The target is a Nudix hydrolase domain-containing protein from Bacillota, and the sequence used may cover just one domain of it.

Target sequence: MTKRRYNLAIIRYQGELLLLNRLKKPYPGMWNGIGGKREASETVVQGMQREIFEETGLNQTQYQLHYTGWLDWHIDGQFIDGIDLFVAEIDPHVQLPLYPTGTREGILQLHAEKWVLAPNNYGVVADLKAILPEVLALHVNRFYTDFHEDQLIGFETFPQTEAVPVD

Starting minibinder, 75 residues: MSYFDRWKELHELDIDDELTPEETKEQAKELFEELEEQGYTDYVDVDDYDPEDLVMYILSIIMEEGLFSEEDELR

Folding the sequences together gives this model.
């Protein structure tokens, strides 16, 4: 049984991150990871794999999926939902399409990790930037985020050293 | 109930599969149209959004406008 109803993957290829600039709110024009709502019939892993395929065309044989914990999402101190977090490490032999490319959800593009993590980069959503150092290191954490309006006002990291509870 | 409280109730019904996608869309549409009528958002053709996207769009309006209590909504 899963306790998190959303998912998010950071897709990595040889030191670059494949991010999606979504066309629709809440963050139109900003770069984010790949993900969405897990369907009731899916395991946590199945839901993540479906979202990756739907949004990027990558099938599960083209990457290794690493669970890196979850994020407890809050707005003004009220819990909204949990988000299971993954890194999808694309196998180095995979031939990727040319980027940027348009999709139904927005624009896919590879970005250098340094560009994404730059402190003055306001083109990447704030909670993604906050979690990325630990997530890209494949450390398993519970993260806490809290927003006031559209600003990240609270952020905590709680390392998890036990086996990850996936389905 | 505040707009945030109403959004949260809709969100929980949707994620617990107590509503069909069509029922979720209809309830989200009603809430969005009320926000539009009250001047908190501009017109958007909500038929272009699937139900999940519309639910999240409503949340973005609530966050941007600070609609977390009935007192906030009387401005």
């Amino acid at each position: 049984m899963t306790k998190r109803r959303y998912n998010l993957a950071i897709i990595r290829y040889q030191g670059e991150l494949l991010l999606l600039n979504r066309l629709k709110k809440p963050y139109p024009g900003m770069w984010n990871g790949i993900g969405g709502k897990r369907e009731a019939s899916e395991t946590v892993v199945q839901g993540m794999q479906r979202e990756i395929f739907e949004e990027t065309g990558l099938n599960q044989t083209q990457y290794q999926l690493h669970y890196t914990g979850w994020l407890d999402w809050h707005i003004d101190g009220q819990f909204i939902d949990g988000i299971d977090l993954f890194v999808a490490e694309i196998d180095p032999h995979v031939q990727l399409p040319l980027y940027p490319t348009g999709t139904r959800e927005g624009i896919l593009q590879l970005h250098a990790e340094k560009w994404v993590l730059a402190p003055n980069n306001y083109g990447v959503v704030a909670d993604l930037k906050a979690i990325l150092p630990e997530v890209l290191a494949l450390h398993v954490n519970r993260f806490y985020t809290d927003f006031h309006e559209d600003q990240l006002i609270g952020f905590e990291t709680f390392p998890q050293t036990e086996a990850v509870p996936v389905d | 109930m505040s707009y945030f409280d109403r959004w949260k109730e809709l969100h929980e019904l949707d994620i617990d599969d107590e509503l069909t996608p069509e029922e979720t869309k209809e309830q989200a549409k009603e809430l969005f149209e009320e926000l539009e009528e009250q001047g908190y958002t501009d017109y958007v053709d909500v038929d272009d959004y699937d139900p999940e996207d519309l639910v999240m769009y409503i949340l973005s309006i609530i966050m941007e406008e600070g609609l977390f209590s009935e007192e906030d909504e009387l401005r």

The target's site combined a hydrophobic patch on its strands (Trp73, Ile75, Ile80) with many basic residues, including Arg5, Arg22, Lys24, Lys25 and Lys37. The binder met it with helices 1 and 3 and nearby loops. Every structure and effect on binding described here was computed, and none was measured. Each mutant was made by swapping binder residues in the best design so far.

## Mutant 1: Phe68 to Arg

Phe68, in a binder loop, rested against target Ile75. Swapping it for Arg left predicted affinity about the same, and the starting design stayed. Arg68 formed a salt bridge with target Asp76, which may have offset the lost hydrophobic contact.

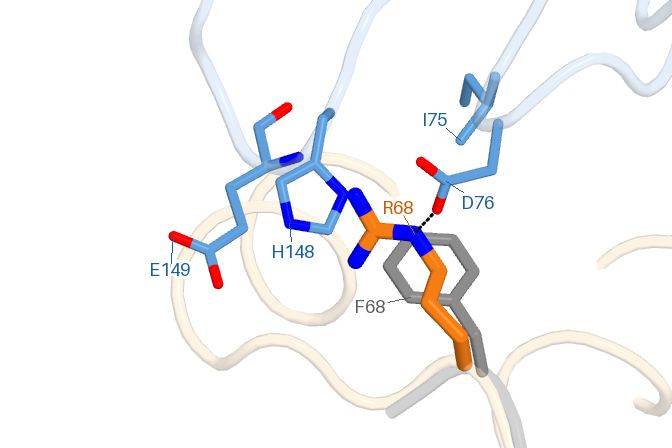
Phe68 to Arg, with the old side chain gray, the new one orange, and target residues including Ile75 and Asp76 blue. Only one of the repeated predictions is pictured each time, with dashes for its possible hydrogen bonds; the description keeps to bonds found in a majority of the models.

## Mutant 2: His11 to Ile, Asp48 to Tyr

His11 in helix 1 touched target Tyr6 and hydrogen-bonded to target Asp81, while loop residue Asp48 made a backbone hydrogen bond to target Lys24. The double mutant ranked worse and was dropped. It could not be placed reliably on the target, so the loss of histidine's polar contact is only a possible cause.

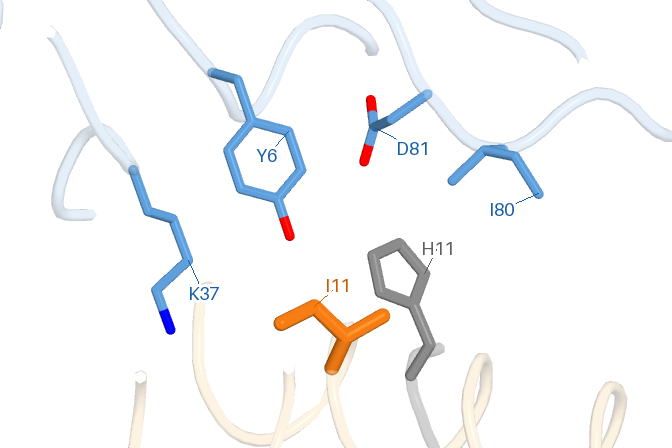
His11 to Ile, near target Tyr6 and Asp81.

## Mutant 3: Ser60 to Glu, Met63 to Ser

In helix 3, Ser60 lay against target Pro26, and Met63 against target Ile75 and Glu149. Predicted binding was far stronger with these swaps, and both were carried forward. Glu60 kept the Pro26 contact, Ser63 touched only Ile75, and binder Asp53 gained a salt bridge to target Arg22. An acid near the basic loop and less bulk at 63 may both have suited the site, but their effects cannot be separated.

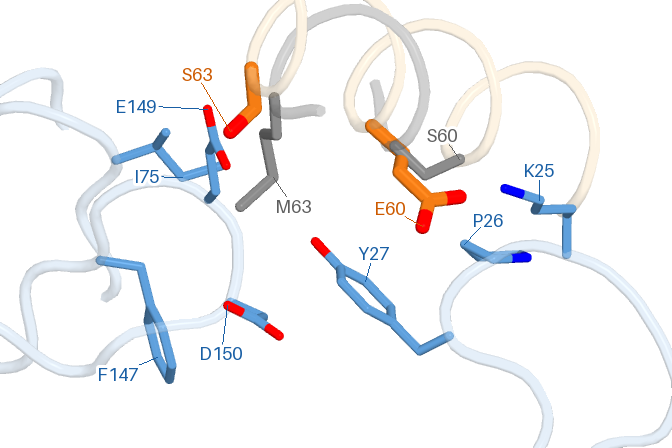
Ser60 to Glu and Met63 to Ser, near target Lys25, Pro26, Ile75 and Glu149.

## Mutant 4: Tyr57 to Asp

Tyr57 in helix 3 leaned on target Lys25. Asp here was expected to hurt, so Tyr stayed. Although Asp57 made a salt bridge to Lys25, the binder loop at 48 to 50 lost contacts with target Lys24, Lys25 and Arg104. The ring probably supported this region better than a short acid could.

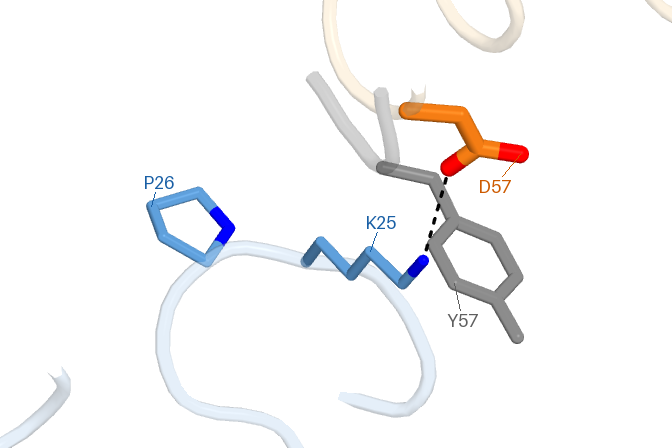
Tyr57 to Asp, beside target Lys25 and Pro26.

## Mutant 5: Glu12 to Asp, Ile15 to Ala

On helix 1, Glu12 formed a salt bridge with target Arg5, and Ile15 touched target Arg5, Tyr6 and Lys37. Shortening both increased predicted affinity, giving a new best design so far. Asp12 kept the bridge, and Ala15 touched only Arg5. Binder His11 gained a hydrogen bond to Tyr6, while binder Asp14 lost its bridge to Lys37. Together, the smaller side chains may have let the helix settle better.

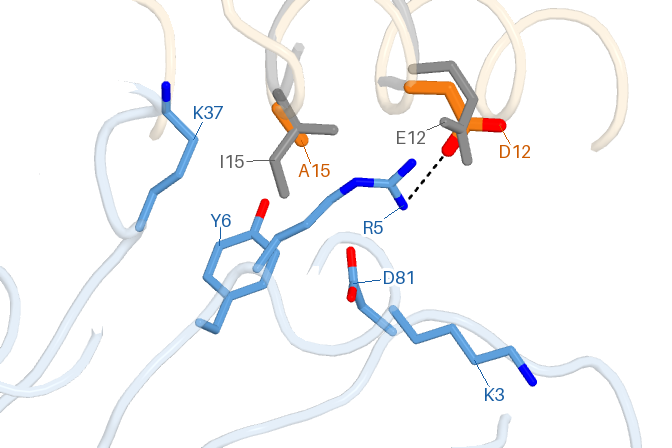
Glu12 to Asp and Ile15 to Ala, near target Arg5, Tyr6 and Lys37.

## Mutant 6: Asp16 to Tyr

Asp16 in helix 1 also paired with target Arg5. Tyr was predicted to diminish binding greatly and was not kept. The ring only grazed target Met1, and binder Asp12 lost its own bridge to Arg5, suggesting that the two acids held that arginine jointly.

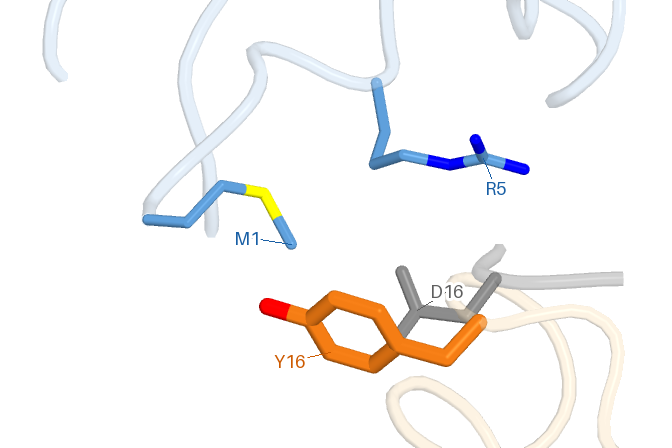
Asp16 to Tyr, with target Met1 and Arg5.

## Mutant 7: Ala15 to Pro, Asp53 to Gly

Ala15 in helix 1 touched target Arg5. Asp53 in helix 3 bridged to target Arg22, close to the like charge of target Glu105. This mutant ranked far worse and was discarded. No dependable bound arrangement emerged, but either swap could have destabilized its helix, since proline lacks a backbone hydrogen-bond donor and glycine adds flexibility.

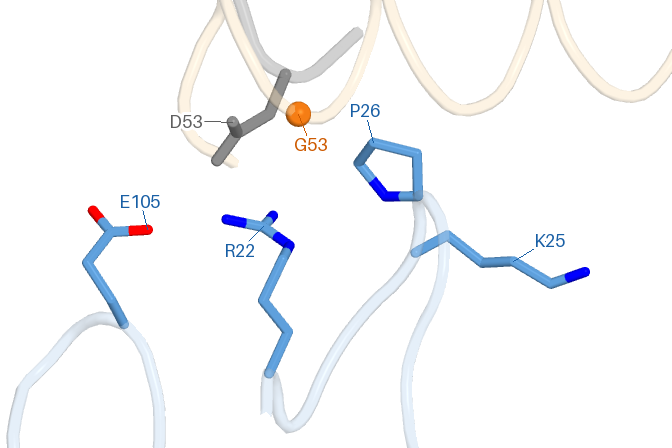
Asp53 to Gly, laid onto the earlier design's pose near target Arg22 and Glu105.

## Mutant 8: Phe4 to Asn, Ser63 to Glu

Phe4 in helix 1 covered target Gln78 and Ile80, and Ser63 in helix 3 met target Ile75. Predicted affinity decreased sharply, so neither swap was retained. The binder's placement was too uncertain to assign contacts. Losing an aromatic contact and adding an acid near target Glu149 are both plausible causes.

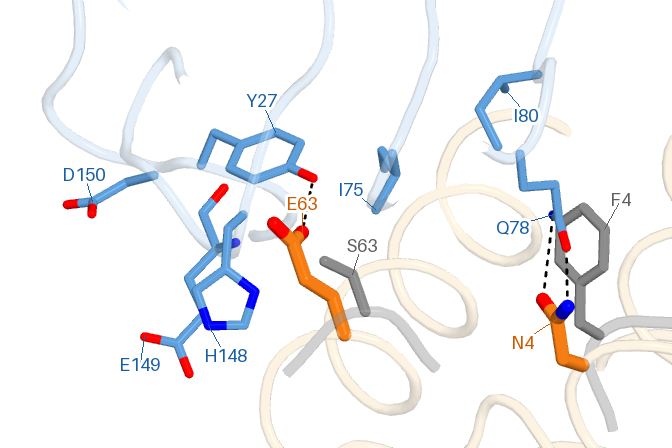
Phe4 to Asn and Ser63 to Glu, with target Ile75, Gln78, Ile80 and Glu149.

## Mutant 9: Asp17 to Leu, Asp53 to Tyr

Loop residue Asp17 bridged to target Lys37 and hydrogen-bonded to the backbone of target Ala40, while Asp53 in helix 3 paired with target Arg22. With both replaced, predicted binding was far weaker, and the acids stayed. Leu17 merely rested on Ala40, and Tyr53 touched target Pro26 and hydrogen-bonded to target Glu105. These contacts apparently could not make up for the lost charge pairs.

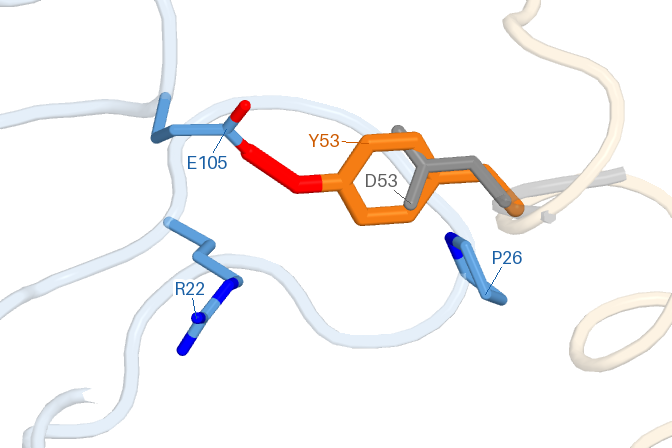
Asp53 to Tyr, among target Arg22, Pro26 and Glu105.

## Mutant 10: Asp14 to Asn, Asp53 to Gly

Asp14 in helix 1 made a backbone hydrogen bond to target Lys37, and Asp53 still held target Arg22. The pair of swaps was expected to hurt and was set aside. Asn14 scarcely reached Lys37, and Gly53 had no lasting target contact. Losing the Arg22 bridge would fit mutants 7 and 9 too, although position 53 was not changed alone in any of them.

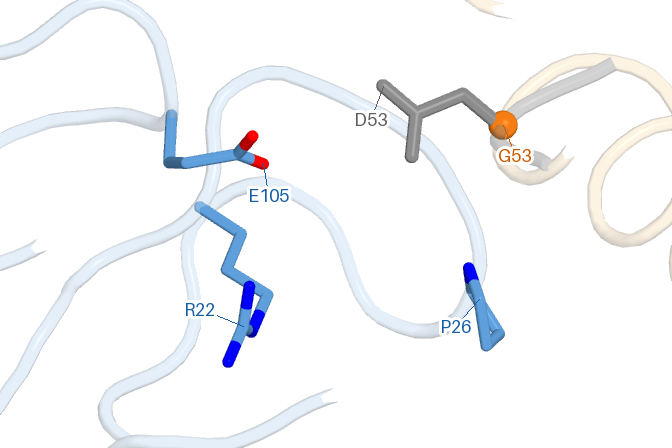
Asp53 to Gly, near target Arg22, Pro26 and Glu105.

## Mutant 11: Tyr49 to Trp

Tyr49, in a binder loop, lay against target Lys24 and Lys25. Trp ranked worse, leaving Tyr in place. The larger ring made no consistent contact with the target, and binder Asp48 lost its backbone hydrogen bond to Lys24, so Trp probably fitted poorly there.

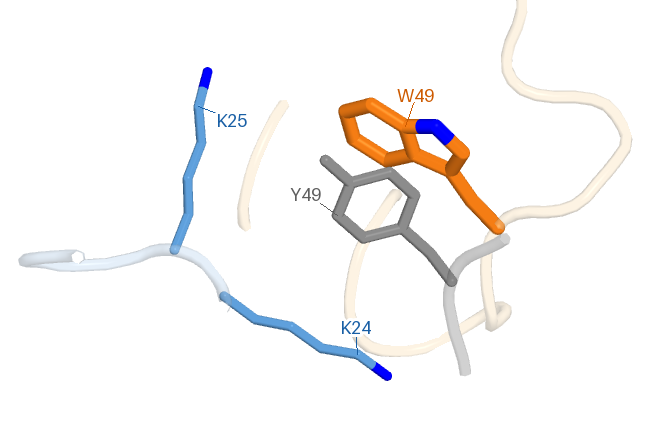
Tyr49 to Trp, beside target Lys24 and Lys25.

## Mutant 12: Ser63 to Tyr

Ser63 in helix 3 touched target Ile75. Tyr caused a large decrease in predicted affinity and was rejected. It reached Ile75 and target Glu149, as Met had, while binder Leu59 lost target Ile80 and binder Phe68 lost target Asp76. Bulk here seems to have disturbed neighboring contacts.

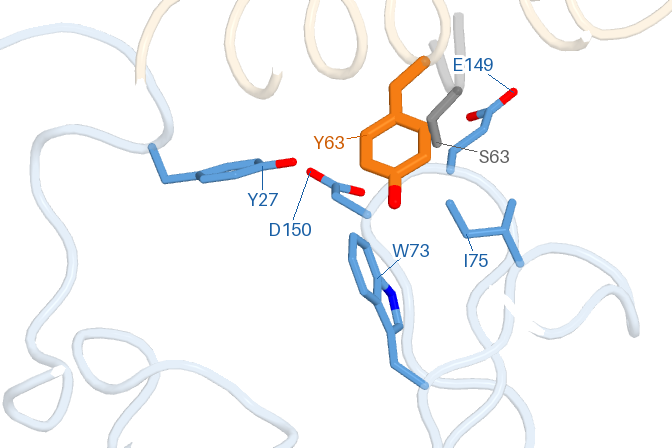
Ser63 to Tyr, near target Trp73, Ile75 and Glu149.

## Mutant 13: Asp14 to Tyr

Asp14 in helix 1 held target Lys37 only through a backbone hydrogen bond. Tyr was predicted to boost binding, and this mutant became the best design so far. Tyr14 lay against Lys37, though some contacts elsewhere disappeared, including the hydrogen bond from binder His11 to target Asp81. The ring may have suited the lysine's hydrocarbon stem, with binder Asp17 already serving its charged tip.

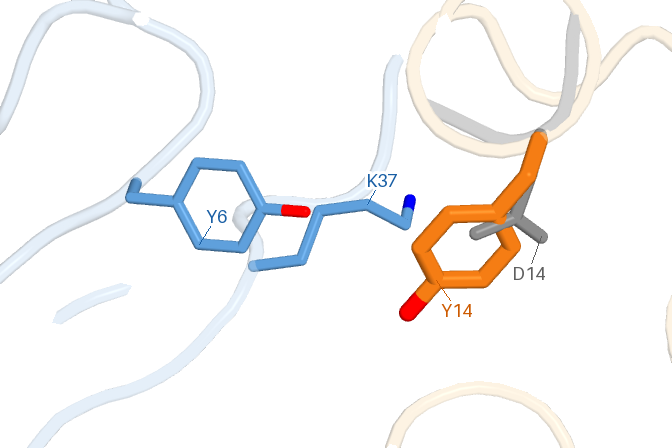
Asp14 to Tyr, with target Tyr6 and Lys37.

## Mutant 14: Lys8 to Val

Lys8 in helix 1 hydrogen-bonded to the backbone of target Ile80 but sat near the positive charge of target Arg5. With Val, predicted binding was essentially unchanged, so Lys remained. Val8 made no persistent target contact, and binder Asp12 gained a bridge to target Lys3. Better electrostatics perhaps balanced the missing hydrogen bond.

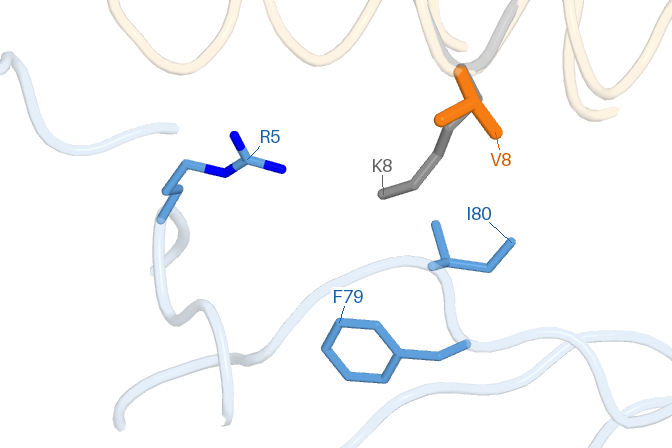
Lys8 to Val, near target Arg5, Phe79 and Ile80.

## Mutant 15: Tyr14 to Glu

Tyr14 in helix 1 rested on target Lys37. Swapping it for Glu was expected to hurt badly, and Tyr was kept. Glu14 touched Lys37 and made both a salt bridge and a backbone hydrogen bond to it, but binder Asp17 lost its bridge to that lysine. The longer acid may have competed for a partner that was already taken.

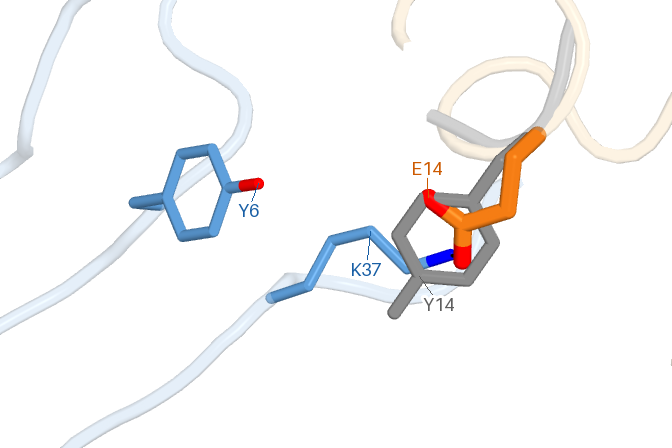
Tyr14 to Glu, beside target Tyr6 and Lys37.

## Mutant 16: Met56 to Arg

Met56 in helix 3 contacted target Tyr6 and Pro26. Arg ranked about level with it and was not adopted. Arg56 kept only Pro26, while binder Glu52 gained contacts with target Gly36 and Lys37, possibly an even trade.

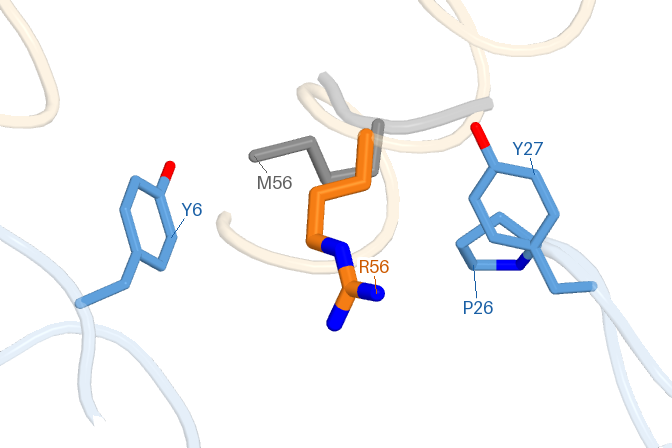
Met56 to Arg, near target Tyr6, Pro26 and Tyr27.

## The best design and what the predictions favor

Mutant 13 was the best overall and ranked far better than the start. It carried Glu12 to Asp, Asp14 to Tyr, Ile15 to Ala, Ser60 to Glu and Met63 to Ser, and its interface was predicted with confidence.

Final sequence: MSYFDRWKELHDLYADDELTPEETKEQAKELFEELEEQGYTDYVDVDDYDPEDLVMYILEIISEEGLFSEEDELR

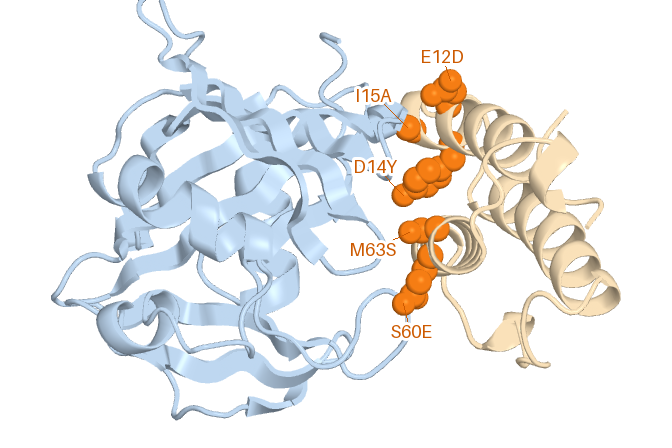
The final complex, with the target pale blue, the binder pale orange, and side chains that differ from the start as orange spheres.

The predictions favor a binder whose acids meet the target's basic residues. In the final model, binder Asp12 and Asp16 paired with target Arg5, Asp17 with target Lys37, Asp53 with target Arg22, and Glu60 with target Lys25. They also favor tyrosines at binder positions 14, 49 and 57, lying against target lysines. Binder Phe4, Trp7, Leu59 and Phe68 covered the hydrophobic patch, and His11 engaged target Tyr6 and Asp81. Small side chains appear to suit position 63 and, less certainly, 15, while positions 8, 56 and 68 each tolerated the one alternative tried.

The predictions argue against removing the paired acids, adding bulk at 49 or 63, and probably putting proline or glycine in the contact helices. They also disfavor acids at 14 and 57, where a ring against the lysine ranked better than a new salt bridge to it.